User: The target is a TfoX N-terminal domain-containing protein: MAYDEGLAARLRALLAGRSVTEKRMFGGYAFLLDGHLTVAASGRGGLLVRVAADRSAELLERPRTARMVMGGREMAGWLWVTGEPDVDDLDGPELAGWVAEAVAVVETLPPKRVRSKPVRSERRAAGTSPPGRRRG

The starting binder is a nanobody: QVQLQESGGGLVQAGGSLRLSCAASGSTSGIYNIGWYRQAPGKEREFVAAIDSLGGTLYRDSVKGRFTISRDNAKNTVYLQMNSLKPEDTAVYYCAAIVLGYDSLTRYWGQGTQVTVSS

Computed backbone of the complex, before any changes:
């Protein structure tokens, strides 16, 4: 099994504090935010990143960015981003920016259907529930 | 450190309009985008809209066509124009800024402003 373990570790750090699960997929290593596929370290190298469809044309103007292709088909809503040829790595702010795009589009999606009951302590004291953070 | 100052909330009848403002100050050079979230009592905070430094926007589907996010080119100020307001838009609205660093992504929150839409 080959995927960029260094990139995966960087993605994990960037998503820390959010409701994230991790999963081996498609020869790579994927991160799911609130159950939605968000980013992955590709087994072919580079970053697989989910983006809003209406932002794709703009984002494709960025360096080393292409539409994700799998099985000969373009994967709608997904981009493949590679590092500089000489260093084969993405810069820190560059990677963080791609993760921000992915988090933003995932945060537009409906809440996960498998959430526990919304009993939030149905009118219980605010001190019994976590702060009102979004799972990011 | 980024500070966010929100304004423009209030009470309005259904069908009315409000304009929220969010002024960012402090170390603003790393801001990737500024946006709005909202939280109704007993519910989780939810995304509403965001705008990046180049004017690219993203909206929650339920507000598209009714809400418009914009920014003042001369300032680090973001606006949310809310038209055709409905009672279900009632919530505390929070401004948030995403700031990038080396392998870091930090979200800063404002204090919130109440929007109440009466029927």
């Amino acid at each position: 099994m080959a995927y960029d373990e260094g990139l995966a570790a960087r993605l994990r750090a960037l998503l820390a504090g959010r409701s994230v699960t991790e999963k081996r997929m498609f020869g790579g290593y994927a991160f799911l935010l609130d159950g939605h596929l968000t980013v992955a370290a590709s087994g072919r190298g580079g970053l697989l990143v989910r983006v809003a469809a209406d932002r794709s044309a703009e984002l494709l103007e960025r360096p080393r960015t292409a539409r994700m292709v799998m099985g000969g088909r373009e994967m709608a809503g997904w981009l493949w981003v590679t590092g500089e040829p000489d260093v084969d790595d993405l810069d820190g702010p560059e990677l963080a920016g791609w993760v921000a795009e992915a988090v933003a589009v995932v945060e537009t999606l409906p809440p996960k259907r498998v959430r526990s009951k919304p009993v939030r302590s149905e009118r219980r004291a605010a001190g019994t529930s976590p702060p009102g953070r979004r799972r990011g | 450190q980024v500070q966010l100052q929100e304004s423009g909330g209030g009470l309005v009848q259904a069908g009315g309009s409000l304009r929220l403002s969010c002024a960012a100050s402090g170390s603003t050079s790393g801001i990737y985008n500024i946006g709005w979230y909202r939280q109704a009592p007993g519910k989780e905070r939810e995304f509403v809209a965001a705008i990046d430094s180049l004017g690219g926007t993203l909206y929650r589907d339920s507000v598209k066509g009714r809400f418009t996010i914009s920014r003042d080119n001369a300032k680090n100020t973001v606006y949310l124009q809310m038209n055709s307001l409905k009672p279900e838009d009632t919530a505390v609205y929070y401004c948030a800024a995403i700031v990038l660093g080396y392998d870091s992504l930090t979200r800063y929150w404002g204090q919130g402003t109440q929007v109440t839409v009466s029927s």

How does it sit on the target?

Model: All structures and binding effects here are computed predictions, not experimental measurements. Numbering is sequential along each chain, with no antibody scheme.

The nanobody lies mainly along the target helix from Gly92 to Thr108. In CDR3, Tyr102, Leu100 and Leu105 cover the target's Gly92, Ala96, Gly97, Val99 and Ala100, while Asp103 and Arg107 form salt bridges with target Arg10 and Glu107, respectively. Tyr32 in CDR1 hydrogen-bonds to target Arg62 and Glu101, and Asp52 in CDR2 pairs with target Arg55. Binder Tyr37, Phe47 and Leu58 meet the helix's far end.

User: What does Gly56Ser/Tyr102Pro/Leu105Tyr do?

Model: This candidate is predicted to bind worse than the start, which stays the baseline. Ser56 in CDR2 gains hydrogen bonds to target Arg55 and Glu58, but in CDR3, Pro102 only grazes target Gly92 and Tyr105 loses target Val99. The binder shifts, and its Asp103 stops packing against target Arg10. Poorer CDR3 packing may outweigh the new bonds, though no single substitution can be blamed.

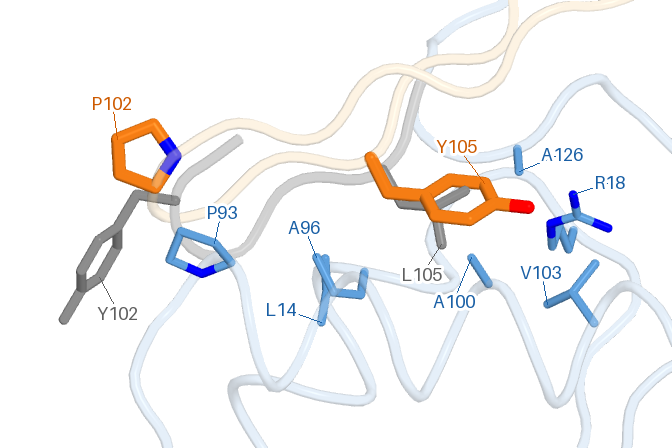
Leu105Tyr and Tyr102Pro near target Pro93, Ala96 and Ala100, with old side chains gray, new ones orange and target residues blue. Each close-up shows one of several predicted models, with close polar atoms joined by dashes; the description keeps to bonds found in a majority of the models.

User: And Leu100Val?

Model: It is predicted to bind better and becomes the baseline. Leucine at this CDR3 position touches target Ala96 and Gly97, whereas valine rests on Ala96 alone. Those small residues make a flat patch of helix, so a shorter side chain may let the loop settle more comfortably.

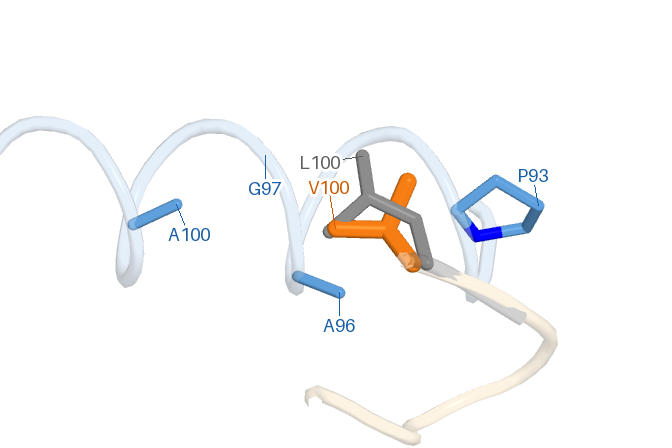
Leu100Val beside target Pro93, Ala96, Gly97 and Ala100.

User: How does Leu58Asp/Ala97Tyr/Arg107Gln fare?

Model: Predicted binding is far worse, with no reliable placement of the binder. In the baseline, Leu58 lies against target Ala104 and Thr108, Arg107 pairs with target Glu107, and Ala97 in CDR3 makes no lasting contact. Putting a charge into a nonpolar contact and removing a salt bridge could both hurt.

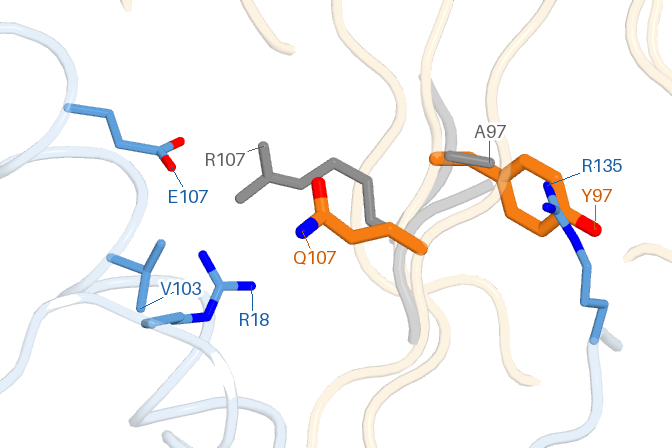
Arg107Gln and Ala97Tyr, overlaid on the baseline pose, near target Arg18, Val103 and Glu107.

User: What about Val99Phe/Ser104Ile/Tyr108His?

Model: The candidate is predicted to bind about as well as the baseline, which stands. CDR3 positions 99 and 108 have no persistent target contact before or after, and position 104 only brushes target Leu14 and Ala96. Such slight involvement probably explains the tolerance.

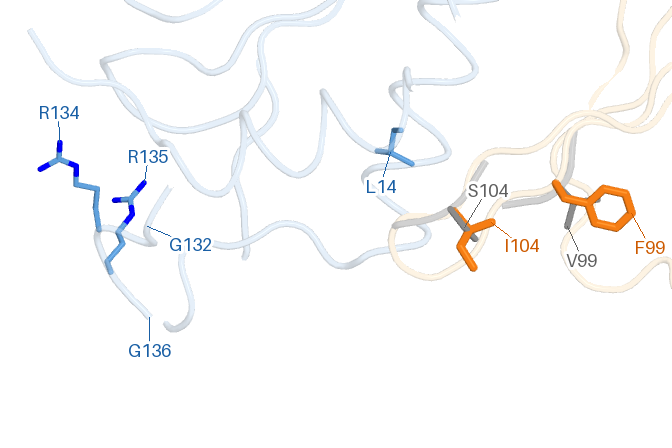
Ser104Ile and Val99Phe with target Leu14, Arg134 and Arg135.

User: What happens with Gly101Thr/Asp103Tyr/Thr106Asp?

Model: This CDR3 combination is predicted to bind worse and is dropped. Tyr103 gives up the aspartate's packing and salt bridge with target Arg10 and merely skims target Ala13 and Leu14. Binder Thr101 stays marginal and Asp106 finds no partner, although Leu105 gains a backbone hydrogen bond with target Arg18. The lost bridge, added bulk or reduced loop flexibility could each contribute.

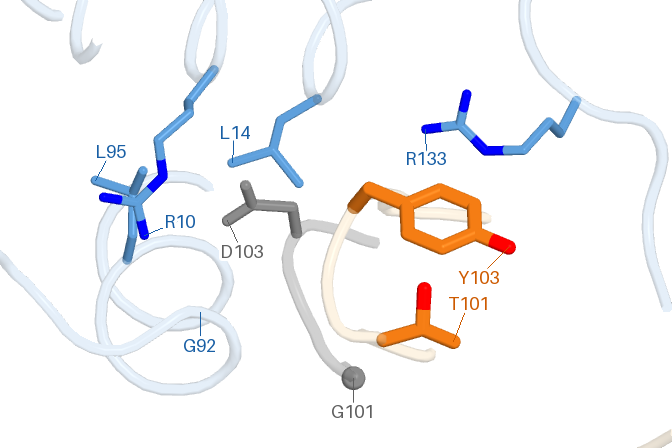
Asp103Tyr and Gly101Thr near target Arg10, Leu14 and Gly92.

User: And Tyr102Asn/Arg107Tyr/Tyr108Asp?

Model: It is predicted to bind far worse, and no dependable pose emerges. The baseline's Tyr102 lies against target Gly92 and its Arg107 pairs with target Glu107, while its Tyr108 has no stable partner. Replacing Arg107 is common to both large losses so far, which makes it a suspect.

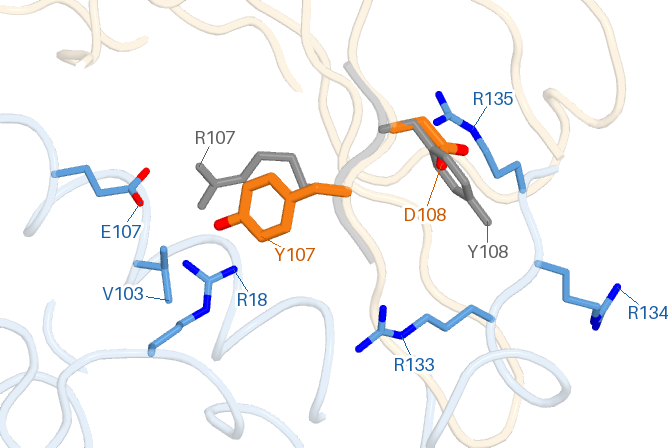
Arg107Tyr and Tyr108Asp, overlaid on the baseline pose, with target Arg18, Glu107 and Arg134.

User: What does Ser27Asp change?

Model: Predicted binding is essentially unchanged, so serine stays. Neither residue at this CDR1 position holds a contact with the target, leaving the new charge without an evident partner.

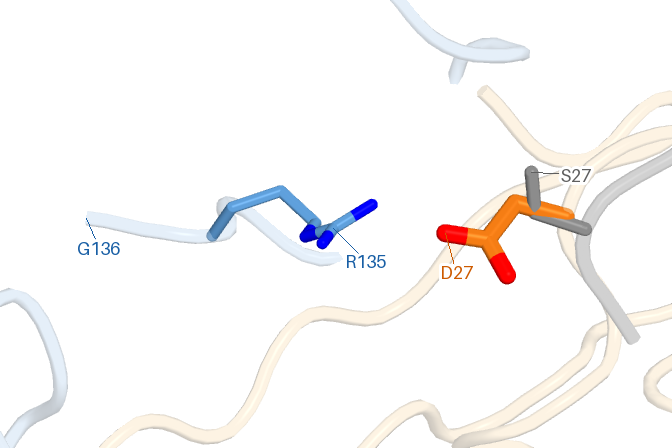
Ser27Asp with target Arg135 and Gly136.

User: How about Thr106Glu?

Model: It is predicted to bind about the same and is not kept. Unlike threonine, glutamate at this CDR3 position reaches target Arg123 and forms a salt bridge. In the shifted pose, binder Gln1, Tyr94 and Arg107 also gain contacts with the target's C-terminal tail. That tail may be too flexible for these additions to count for much.

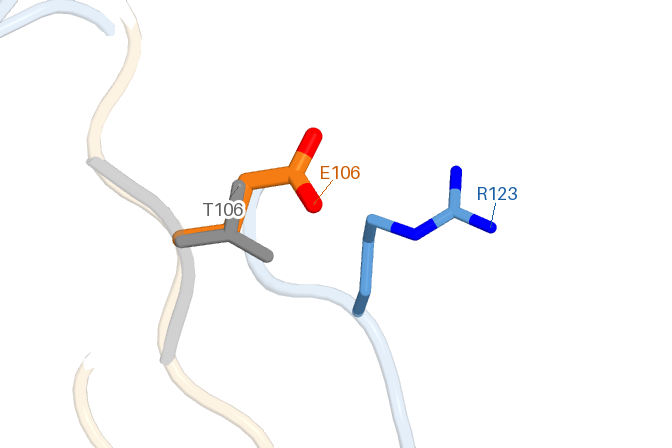
Thr106Glu beside target Arg123, with the baseline binder overlaid on the candidate's pose.

User: And Leu105Met?

Model: The prediction is for similar binding, and leucine remains. Both side chains lie against target Val99 and Ala100, suggesting that this CDR3 position accepts either of two similarly sized hydrophobic residues.

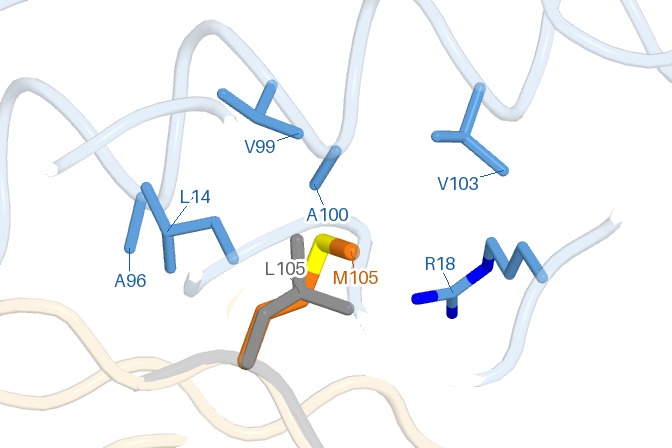
Leu105Met among target Leu14, Val99, Ala100 and Val103.

User: What comes of Thr28Ile?

Model: No real change in binding is predicted, so the baseline holds. Neither threonine nor isoleucine engages the target consistently from this part of CDR1, so the extra hydrophobic surface apparently goes unused.

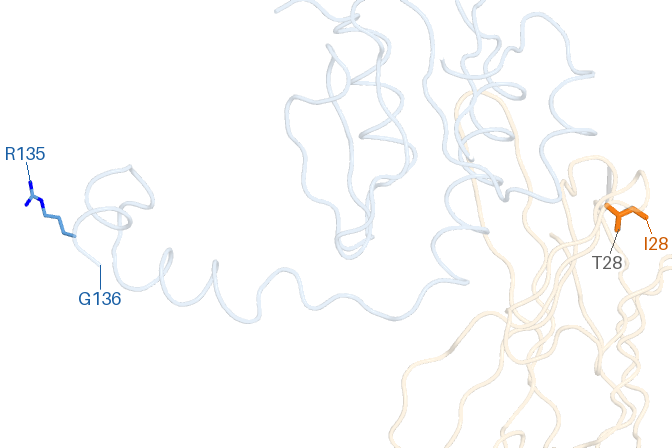
Thr28Ile with target Arg135 and Gly136.

User: What about Asn33Tyr?

Model: This candidate is predicted to bind better, and Tyr33 joins Val100 in the baseline. Asparagine at this CDR1 position has no regular partner. Tyrosine lies against target Glu101 and Ala104 and hydrogen-bonds to target Arg55 and Glu101. Its longer reach probably fills a gap, with the ring covering the helix and the hydroxyl available to charged neighbours.

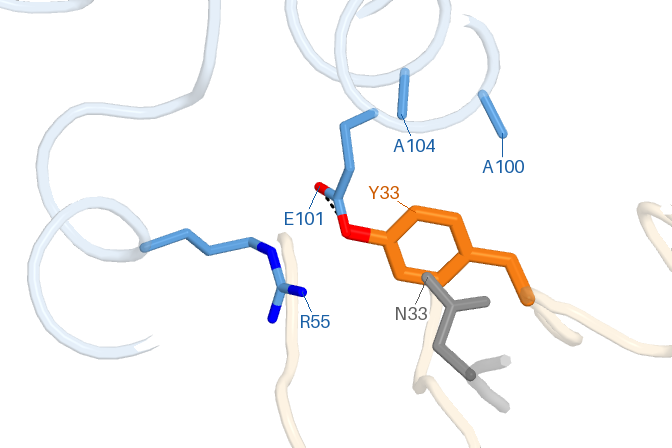
Asn33Tyr beside target Arg55, Ala100, Glu101 and Ala104.

User: How does Asp52Phe/Tyr102Asn/Ser104Asp compare?

Model: Better binding is predicted, and all three substitutions enter the baseline. Binder Asp52 pairs with target Arg55 but sits near the like charges of target Glu58 and Glu101. Phenylalanine instead packs against that Arg55 and Glu101, plausibly relieving repulsion. Binder Asn102 trades tyrosine's packing against target Gly92 for a hydrogen bond to its backbone and contact with target Pro93, while binder Asp104 remains peripheral.

As the pose adjusts, binder Tyr33 loses both hydrogen bonds and moves its packing from target Glu101 to Ala100, and binder Leu58 reaches target Ala52. This comparison alone cannot divide the credit.

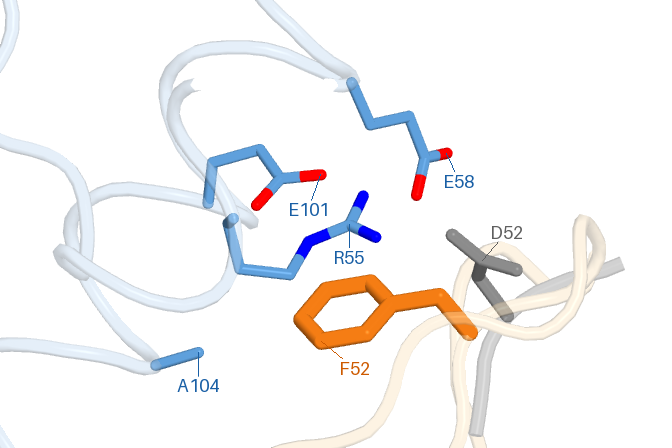
Asp52Phe among target Arg55, Glu58, Glu101 and Ala104.

User: What does the reversal Asp104Ser do?

Model: It is predicted to bind about equally well, so aspartate stays. Either residue only grazes target Leu14 and Ala96. The preceding gain therefore probably comes from binder Phe52, Asn102 or both.

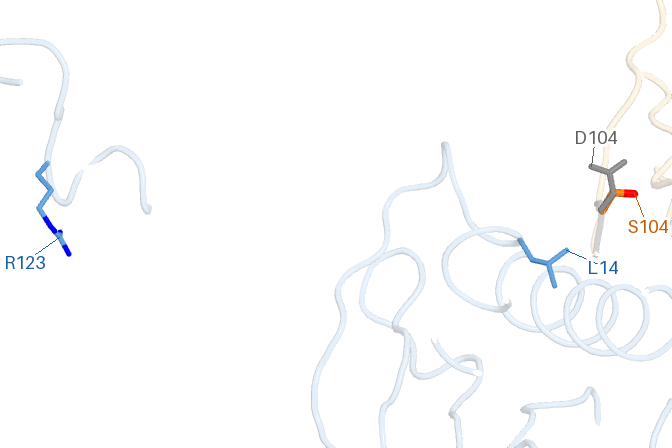
Asp104Ser with target Leu14 and Arg123.

User: And Asp103Thr?

Model: Predicted binding holds level, and the baseline is retained. Threonine loses the packing and salt bridge with target Arg10 and a backbone hydrogen bond with target Gly92, only brushing target Ala13 and Leu14. Binder Asn102 also loses its contacts, while Phe52 gains one with target Ala104. The contacts do not explain why this costs so little, but the Arg10 bridge appears dispensable here.

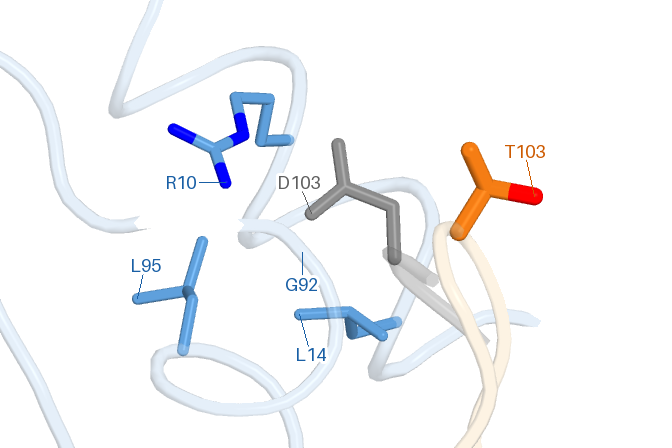
Asp103Thr near target Arg10, Leu14, Gly92 and Leu95.

User: What happens with Phe52Asn/Gly101Phe/Leu105Ala?

Model: The candidate is predicted to bind far worse and cannot be placed with confidence. It removes the ring covering target Arg55 and Glu101, trims the side chain covering target Val99 and Ala100, and adds bulk where glycine skims target Gly92, Pro93 and Ala96. Lost packing and crowding are both plausible causes.

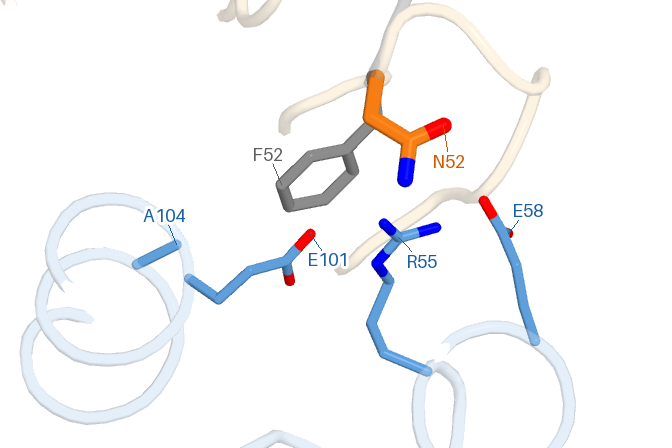
Phe52Asn, overlaid on the baseline pose, near target Arg55, Glu58 and Glu101.

User: How about Arg107Asn?

Model: Far worse binding is predicted from this substitution alone, with no trustworthy pose. Arginine pairs with target Glu107 despite lying near the positive target Arg18. Short, neutral asparagine cannot form that salt bridge, which likely anchors CDR3. This fits the large losses in the candidates carrying glutamine or tyrosine here.

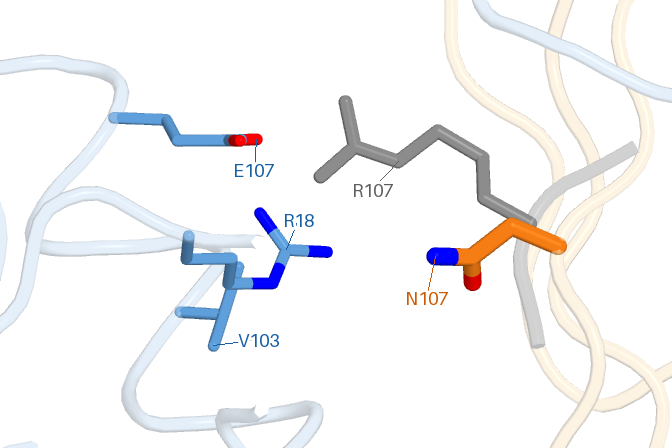
Arg107Asn, overlaid on the baseline pose, beside target Arg18, Val103 and Glu107.

User: And Val100His?

Model: It is predicted to bind far worse, leaving the pose uncertain, so valine stays. Valine rests against target Ala96, where a larger, more polar ring probably fits poorly. Valine's advantage over leucine likewise suggests limited room.

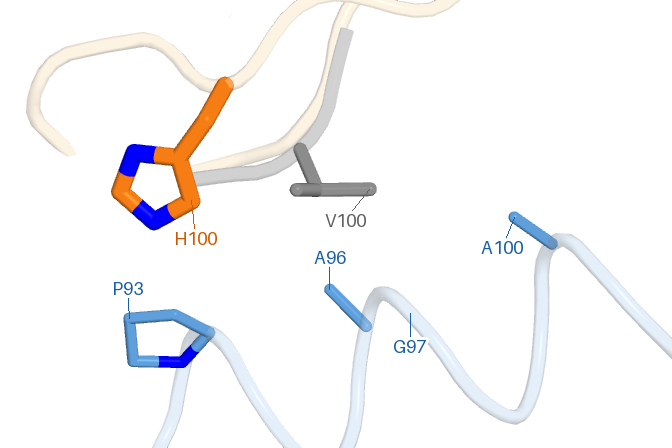
Val100His, overlaid on the baseline pose, near target Pro93, Ala96, Gly97 and Ala100.

User: Which design comes out best overall?

Model: The one carrying Asn33Tyr/Asp52Phe/Leu100Val/Tyr102Asn/Ser104Asp is predicted to bind far better than the start, with a confidently modelled interface.

Its sequence is: QVQLQESGGGLVQAGGSLRLSCAASGSTSGIYYIGWYRQAPGKEREFVAAIFSLGGTLYRDSVKGRFTISRDNAKNTVYLQMNSLKPEDTAVYYCAAIVVGNDDLTRYWGQGTQVTVSS

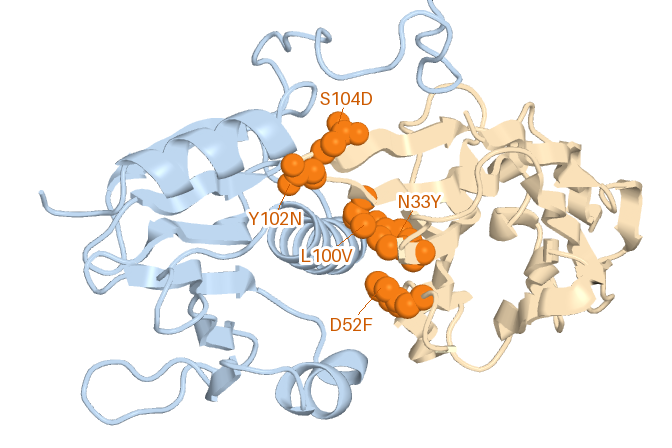
The whole final complex, with the target pale blue, the binder pale orange and side chains that differ from the start as orange spheres.

User: What does this target want from a binder?

Model: The predictions favor close packing along the target helix from Gly92 to Thr108, with a salt bridge to its Glu107. The clearest binder preferences are arginine at 107, compact valine at 100 and tyrosine at 33. Leucine or methionine suits 105, and Phe52 and Asn102 are supported jointly. Binder Tyr32, Tyr37, Phe47 and Leu58 also line the interface, though none is varied alone.

The predictions argue against replacing binder Arg107 or putting a bulky polar residue at 100. Less directly, from combined substitutions, they discourage a negative charge at 58, bulk at 101 and alanine or tyrosine at 105. The substitutions at 27, 28 and 104 make little difference. Salt bridges need judging individually, since gaining one to target Arg123 or losing one to target Arg10 leaves predicted binding about the same.